A helical minibinder against a Paenibacillus methyltransferase

The target, a Paenibacillus methyltransferase or one domain of it, has this sequence: MNARIEHIRKEEREYHENYYEHYSLYEKGTWLHKPVGVVLRMANRLNTGKPLNMLDLGCGIGRNSIPLAEIAMPAGGKVVCVDLLGKALTKLRQYASKFGVKSAIVTEKSDISDYVIPPDTYDYMIACSSLEHVKSEASLHKVLKSMADGTKVGGINTIVMHTNIEEYDIATGKKRETLFEIIKSKDDVLNLLSRNYDGWERLHLQEEPLELEINRGDDPVMLKADSVTIAVIKR

The starting binder has 74 residues: KIYPVEDLRRVARRLGPYTSMVLDAILKDSGLVEIPSIAEGRAFLREQLRREYGDDEDLIEYALDVLEAIMAEA

Structure prediction before any mutation:
Amino acid sequence: MNARIEHIRKEEREYHENYYEHYSLYEKGTWLHKPVGVVLRMANRLNTGKPLNMLDLGCGIGRNSIPLAEIAMPAGGKVVCVDLLGKALTKLRQYASKFGVKSAIVTEKSDISDYVIPPDTYDYMIACSSLEHVKSEASLHKVLKSMADGTKVGGINTIVMHTNIEEYDIATGKKRETLFEIIKSKDDVLNLLSRNYDGWERLHLQEEPLELEINRGDDPVMLKADSVTIAVIKR
Amino acid sequence: KIYPVEDLRRVARRLGPYTSMVLDAILKDSGLVEIPSIAEGRAFLREQLRREYGDDEDLIEYALDVLEAIMAEA
Repeated sequence: MNARIEHIRKEEREYHENYYEHYSLYEKGTWLHKPVGVVLRMANRLNTGKPLNMLDLGCGIGRNSIPLAEIAMPAGGKVVCVDLLGKALTKLRQYASKFGVKSAIVTEKSDISDYVIPPDTYDYMIACSSLEHVKSEASLHKVLKSMADGTKVGGINTIVMHTNIEEYDIATGKKRETLFEIIKSKDDVLNLLSRNYDGWERLHLQEEPLELEINRGDDPVMLKADSVTIAVIKR
Repeated sequence: KIYPVEDLRRVARRLGPYTSMVLDAILKDSGLVEIPSIAEGRAFLREQLRREYGDDEDLIEYALDVLEAIMAEA
């Protein structure tokens, strides 16, 4: 892993671990405030009383995994929650216990770049704001292919991916180094997704601007991006 | 139809933790003691959910479906 990626990962680990120490899941005024609506609506589309096998790639402390587990639990389904940060998964397990959905949650500490997805295994997969953090372009293509191959016929993938990512120092207004492993244009991401899911039916496509205040160390930073949300079903 | 909030809270607790959070999203800082059915108060309920969930229309629609399930049990 090269020095640029090591630096980005150190900064992101420090940011996220500090954030999880200071803010609670679903706390208003934070990016943990709510699950993603498309994520829940697609899962509910599959909720026909059979046990659902779900995968959350880059789950964090569970803002999407927790309500997905509530959907899965009555029929004995499971949500496999994958994250690089052990501290995130510890918090996710604590929240799952607090919310009474522990029996439907499985946690796995892994870099999603290296995570092995068995073929034809999952009814539902999500990756929300996580594919930007894989090790390389080659890893991104490999993960996307694995998601597609790992999804059962009739299964759904829902992805939120930020594109055209830029970072600005809030104090000065000046552009600074963008600390994301993968920085792609919106058109490149849309083309990659279209190619990866060739032959699938698109259920949802939404593009919207994102402006999010974050920190890099002690520096307040404005993150700007074009966020893409897509949901596709395997026919 | 009008539903007492305390009846809905009892039902939401039985249905699950996220279901309870949806109801709390409508009631937050409201002081309400009763709310209308979806059929009779959809615009009002949507506006309450929009205060919490903002521009995520899919989350608002999911929350209305959850609320309707709570009401069917009440």

The site includes helical target residues G37, V38, L40, R41, N44, P67, E70, I71 and F99, together with loop residues Y26, K28 and H33 to V36. The binder's second helix lies against target Y26, P35, P67, E70 and F99. Its third helix meets target K28, H33 and K34, and its fourth runs along the stretch from K34 to N44.

All structures and changes in binding described here come from computation, not experiment. Each variant is compared with the parent, the best design up to that point, and every replacement is made in the binder.

The first variant, D56→N, ranks far lower than the parent. Binder D56 sits in the loop before the fourth helix and hydrogen-bonds to the backbone of target G37. Asparagine has nearly the same shape but no charge, and this variant cannot be placed on the target with confidence. A plausible reading is that the backbone at the start of this target helix favors a carboxylate, a stronger acceptor than an amide.

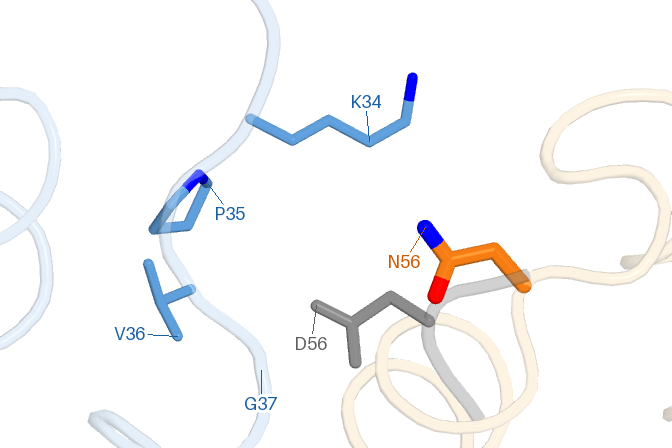
D56→N near target K34 to G37, with the old side chain in gray, the new one in orange and target residues in blue. Only one of the repeated predictions is pictured each time, with dashes for its possible hydrogen bonds; some don't hold up in repeat predictions, and the text doesn't count them.

Y18→H, in the second helix, is expected to reduce affinity. The tyrosine rests against target P35 and P67 and makes a backbone hydrogen bond to E70. Histidine touches P67 and E70 but loses P35 and the hydrogen bond. Proline rings pair well with aromatic faces, and the smaller, more polar imidazole probably covers them less well.

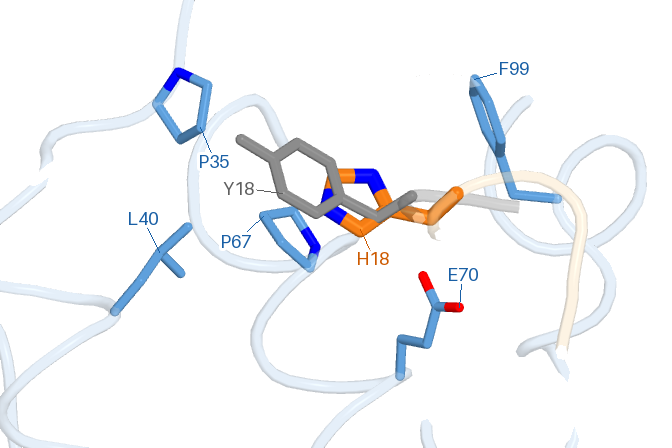
Y18→H among target P35, L40, P67, E70 and F99.

With E52→L, the design ranks lower. From the third helix, the glutamate forms a salt bridge with target K28 and a hydrogen bond with H33. Leucine can make neither and finds no lasting contact. The binder also shifts: its R14, P17 and Y18 gain contacts with target E70, Y26 and K28, respectively, but Y18 leaves P67, and both Y18 and T19 lose their backbone hydrogen bonds to E70. The glutamate thus appears to help position the whole binder.

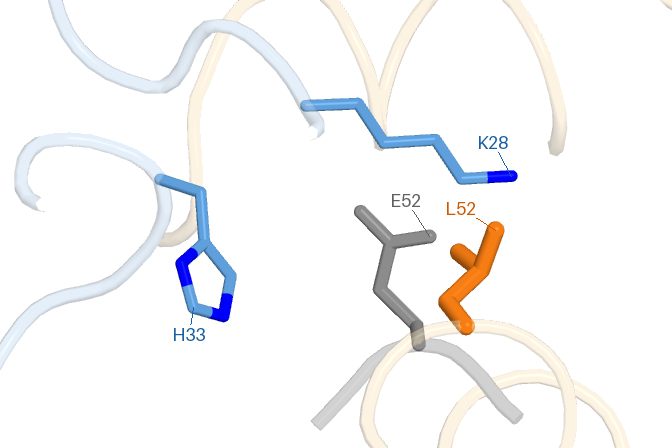
E52→L beside target K28 and H33.

The paired replacements Y18→F and L59→A are expected to reduce affinity sharply. No reliable pose emerges. Phenylalanine keeps the ring that lies on target P35 and P67 but lacks the hydroxyl, while alanine removes most of a fourth-helix side chain that fits against target K34, P35 and G37. Either loss could matter, and the variant does not separate them.

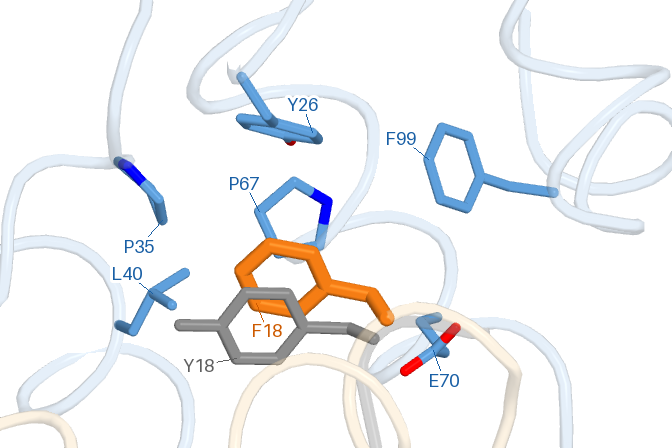
Y18→F among target Y26, P35, L40, P67, E70 and F99.

Y53→H ranks below the parent. This third-helix tyrosine lies against target K34 and shares a backbone hydrogen bond with it. Histidine only grazes the lysine, and binder Y62 loses its contact with target R41 as well. The larger ring may be a better surface for the lysine's hydrocarbon stem.

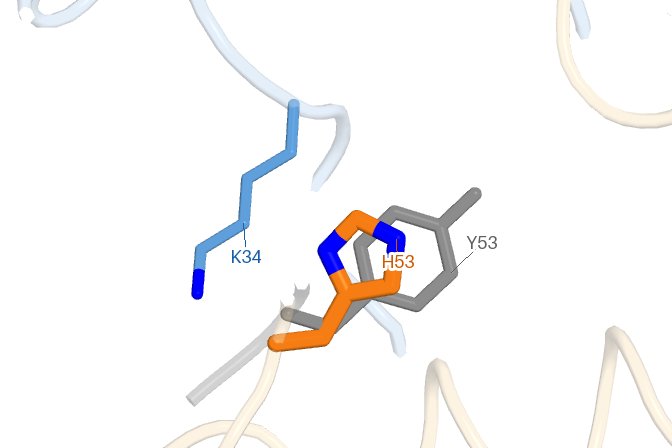
Y53→H beside target K34.

A much lower rank follows D65→F. The aspartate, in the fourth helix, only brushes target R41, yet with phenylalanine there the binder's position becomes uncertain. So faint a contact hardly explains the drop, though a bulky nonpolar ring may be ill suited to this polar edge of the site.

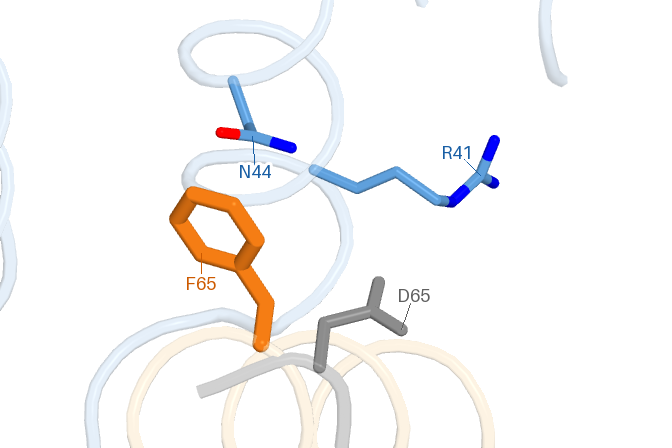
D65→F near target R41 and N44.

At the same position, D65→E leaves the ranking essentially unchanged. The extra methylene lets the carboxylate form a salt bridge with target R41. That arginine already pairs with binder D58, so a second partner may add little. The parent keeps its aspartate.

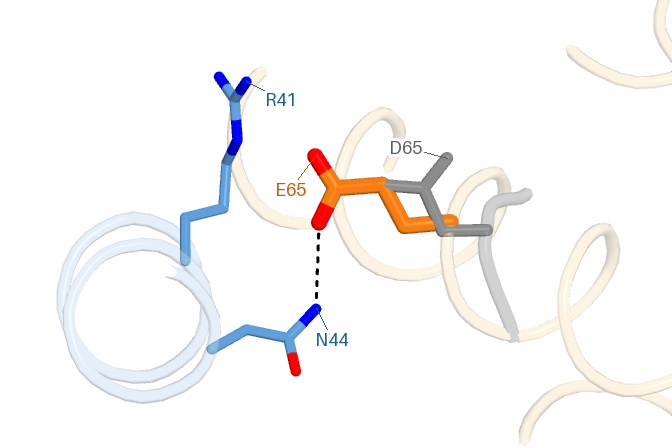
D65→E near target R41 and N44.

Together, L15→M and F44→Q are expected to enhance affinity. Position 15, in the first helix, has only a glancing contact with target E70 as either leucine or methionine. Position 44, in the third helix, has no stable target contact before or after. These contacts do not explain the gain, and neither replacement can be credited alone. Both pass into the new parent.

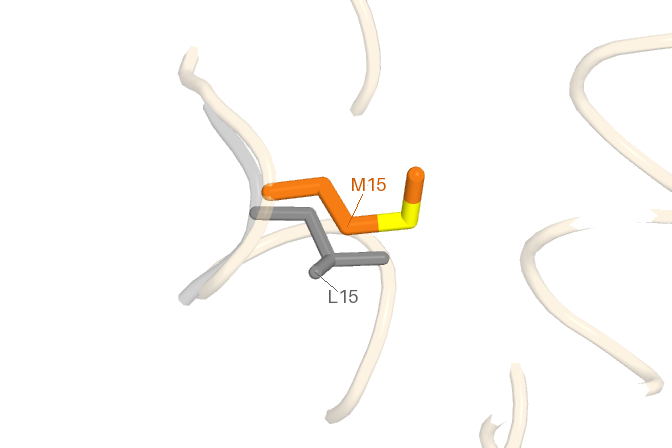
L15→M, with no target residue close enough to be drawn.

Made again in this background, Y18→H ranks lower. The parent's tyrosine now touches target Y26 and F99 as well as P35 and P67. Histidine keeps Y26, P67 and the backbone hydrogen bond to E70, and leans on E70, but loses P35 and F99. Since the hydrogen bond survives this time, poorer coverage of the nonpolar patch is the likelier cause of both histidine results.

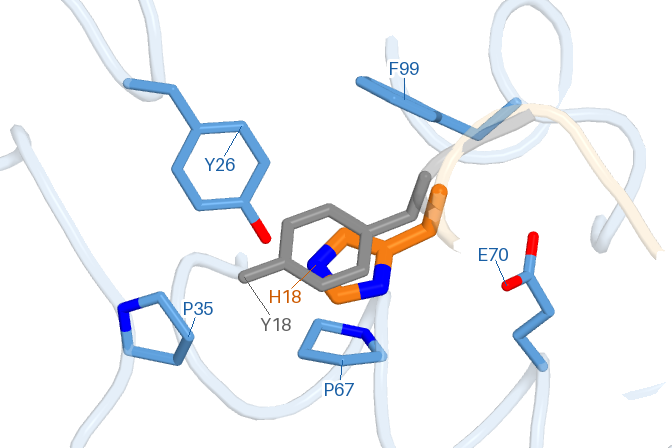
Y18→H among target Y26, P35, P67, E70 and F99.

For D56→L, the expected loss of affinity is large. Leucine's side chain cannot take over the hydrogen bond to the backbone of target G37, and the complex has no dependable pose. Taken with the asparagine variant, this suggests that the position needs its charged acceptor and that similar size is not enough.

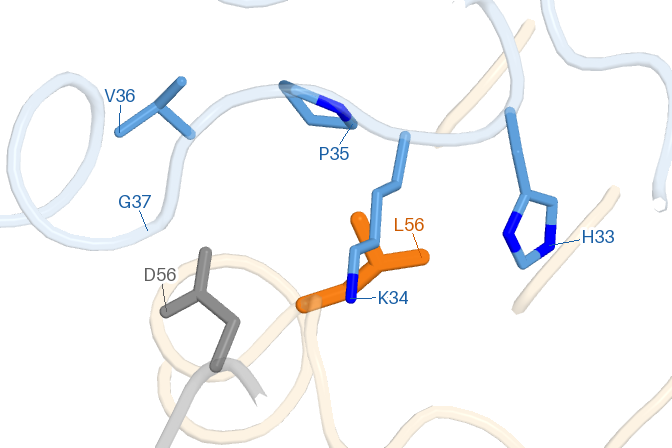
D56→L laid onto the parent's pose, near target H33 to G37.

Y62→R ranks far below the parent. The tyrosine, in the fourth helix, lies against target L40, R41, N44 and I71, and with arginine the binding geometry is left unresolved. The replacement removes a broad ring from two aliphatic side chains and could bring a positive charge near target R41. Both effects may contribute.

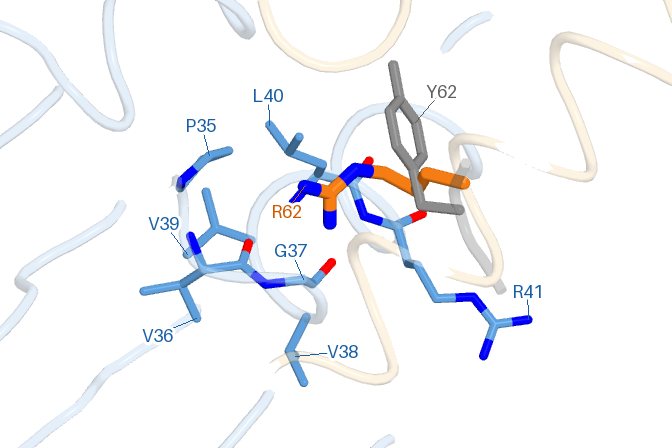
Y62→R laid onto the parent's pose, near target P35 to R41.

D55→N ranks higher than the parent. In that parent, this loop aspartate forms a salt bridge with target K34, whereas the asparagine gives up the bridge and lightly touches target E208. Removing a negative charge near E208, in an already acidic binder loop, may be worth more than the ion pair, although the contacts do not establish this. The replacement is carried forward.

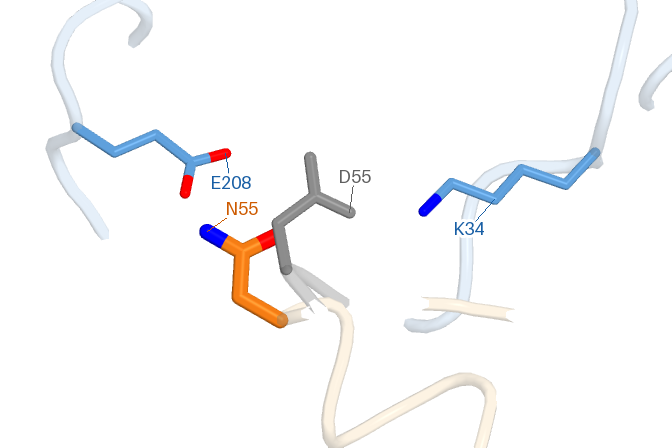
D55→N near target K34 and E208.

The combination of T19→K and Y53→R is expected to reduce affinity. In the second helix, threonine hydrogen-bonds to target E70 through both backbone and side chain, and lysine exchanges these bonds for a salt bridge. The arginine leaves the tyrosine's partner, target K34, to rest on L32 and hydrogen-bond to H33. Binder Y18 and M21 gain contacts with target W31, and Y18 with E70, but binder E52 loses its bonds to target K28 and H33, and binder L59 loses K34. The new contacts apparently do not make up for the old, though the loss cannot be assigned to either replacement.

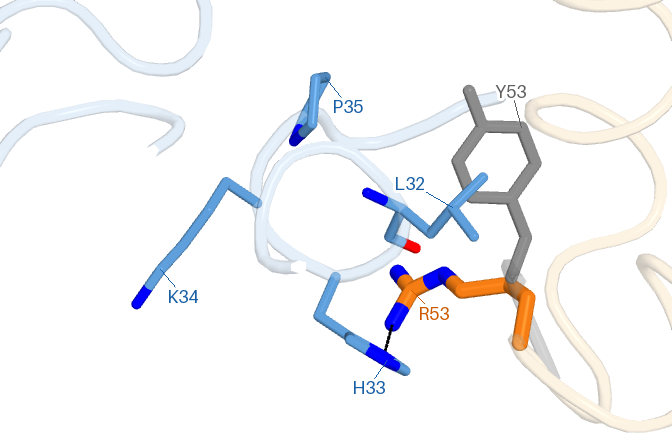
Y53→R near target L32, H33, K34 and P35.

The variant carrying Y18→M ranks lower. Methionine retains target Y26, P67, F99 and the backbone hydrogen bond to E70, and adds contacts with I66 and E70, but it misses P35. Binder M21 also loses target F99, and binder K28 comes close to the like-charged K28 of the target. Methionine and histidine both give up P35, which suggests that spanning the two prolines matters more than touching many residues.

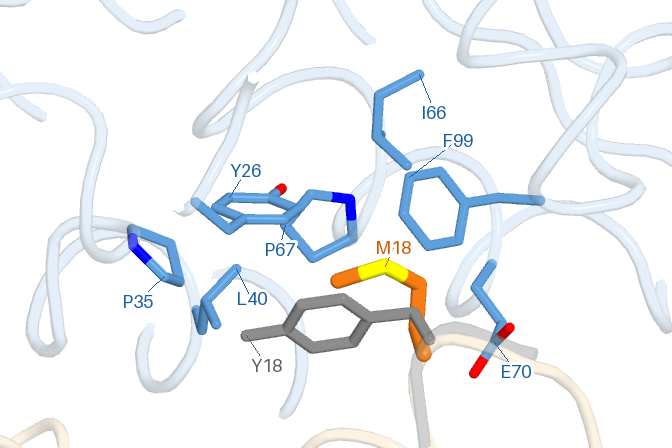
Y18→M among target Y26, P35, L40, I66, P67, E70 and F99.

L45→G is expected to reduce affinity greatly. Neither residue makes a persistent contact with the target, yet binder Y18 and M21 both lose target F99. Glycine favors helices poorly and leaves a gap where leucine stood, so it may loosen the third helix and the fold that presents those two side chains.

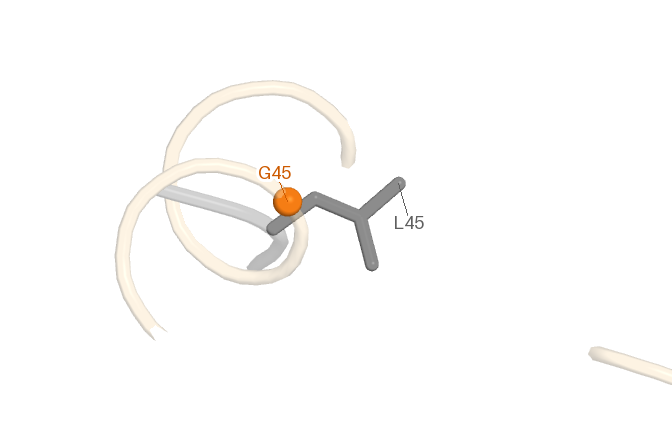
L45→G, with no target residue close enough to be drawn.

With A63→N, the design ranks higher. This fourth-helix position has no sustained contact with the target as alanine or asparagine, so the interface offers no direct explanation. An effect on the binder's own structure is possible, and the replacement is kept.

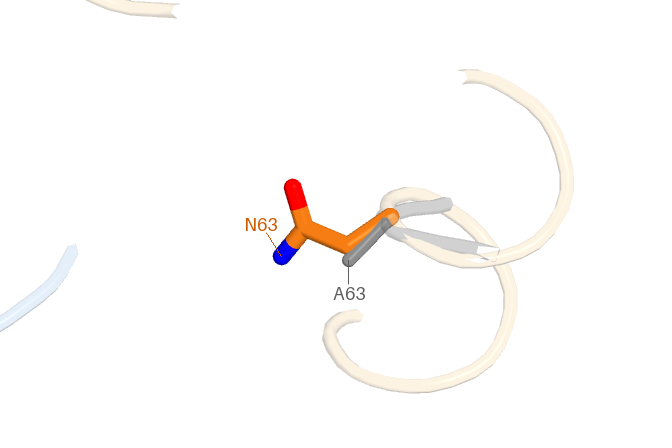
A63→N, with no target residue close enough to be drawn.

The best design overall carries L15→M, F44→Q, D55→N and A63→N. It ranks far higher than the starting binder, and its interface is predicted with confidence. All four replacements lie outside its main contacts.

Its sequence is: KIYPVEDLRRVARRMGPYTSMVLDAILKDSGLVEIPSIAEGRAQLREQLRREYGNDEDLIEYNLDVLEAIMAEA

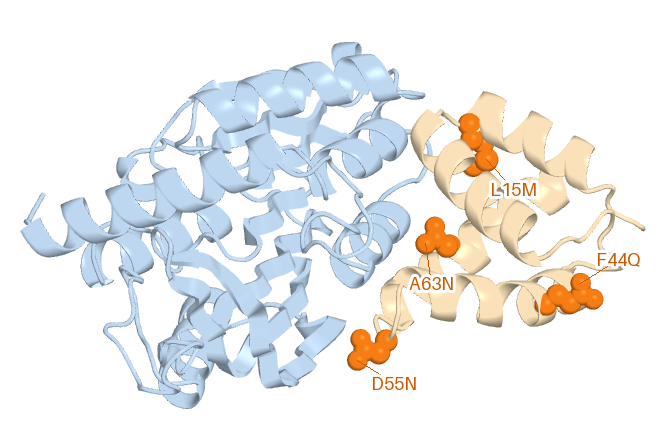
The final complex, with the target in pale blue, the binder in pale orange and the side chains that differ from the start as orange spheres.

Against this target, the predictions favor a binder with tyrosine at 18 spanning target Y26, P35, P67 and F99, tyrosine at 53 against K34, and tyrosine at 62 over L40, R41, N44 and I71. They favor aspartate at 56 for the backbone of G37 and glutamate at 52 for K28 and H33. Binder P17, T19, M21, D58 and L59 complete the modelled interface with nonpolar packing, hydrogen bonds to target E70 and a salt bridge to R41, although none was varied alone.

The predictions disfavor neutralizing binder positions 52 or 56, giving up the tyrosines for smaller or charged side chains, placing a bulky ring at 65, and putting glycine at 45. Salt bridges at the rim are not reliably rewarded: adding one at 65 makes no clear difference, and neutral asparagine ranks higher than the ion-paired aspartate at 55. The expected gains come from leaving the central contacts in place and varying the positions around them.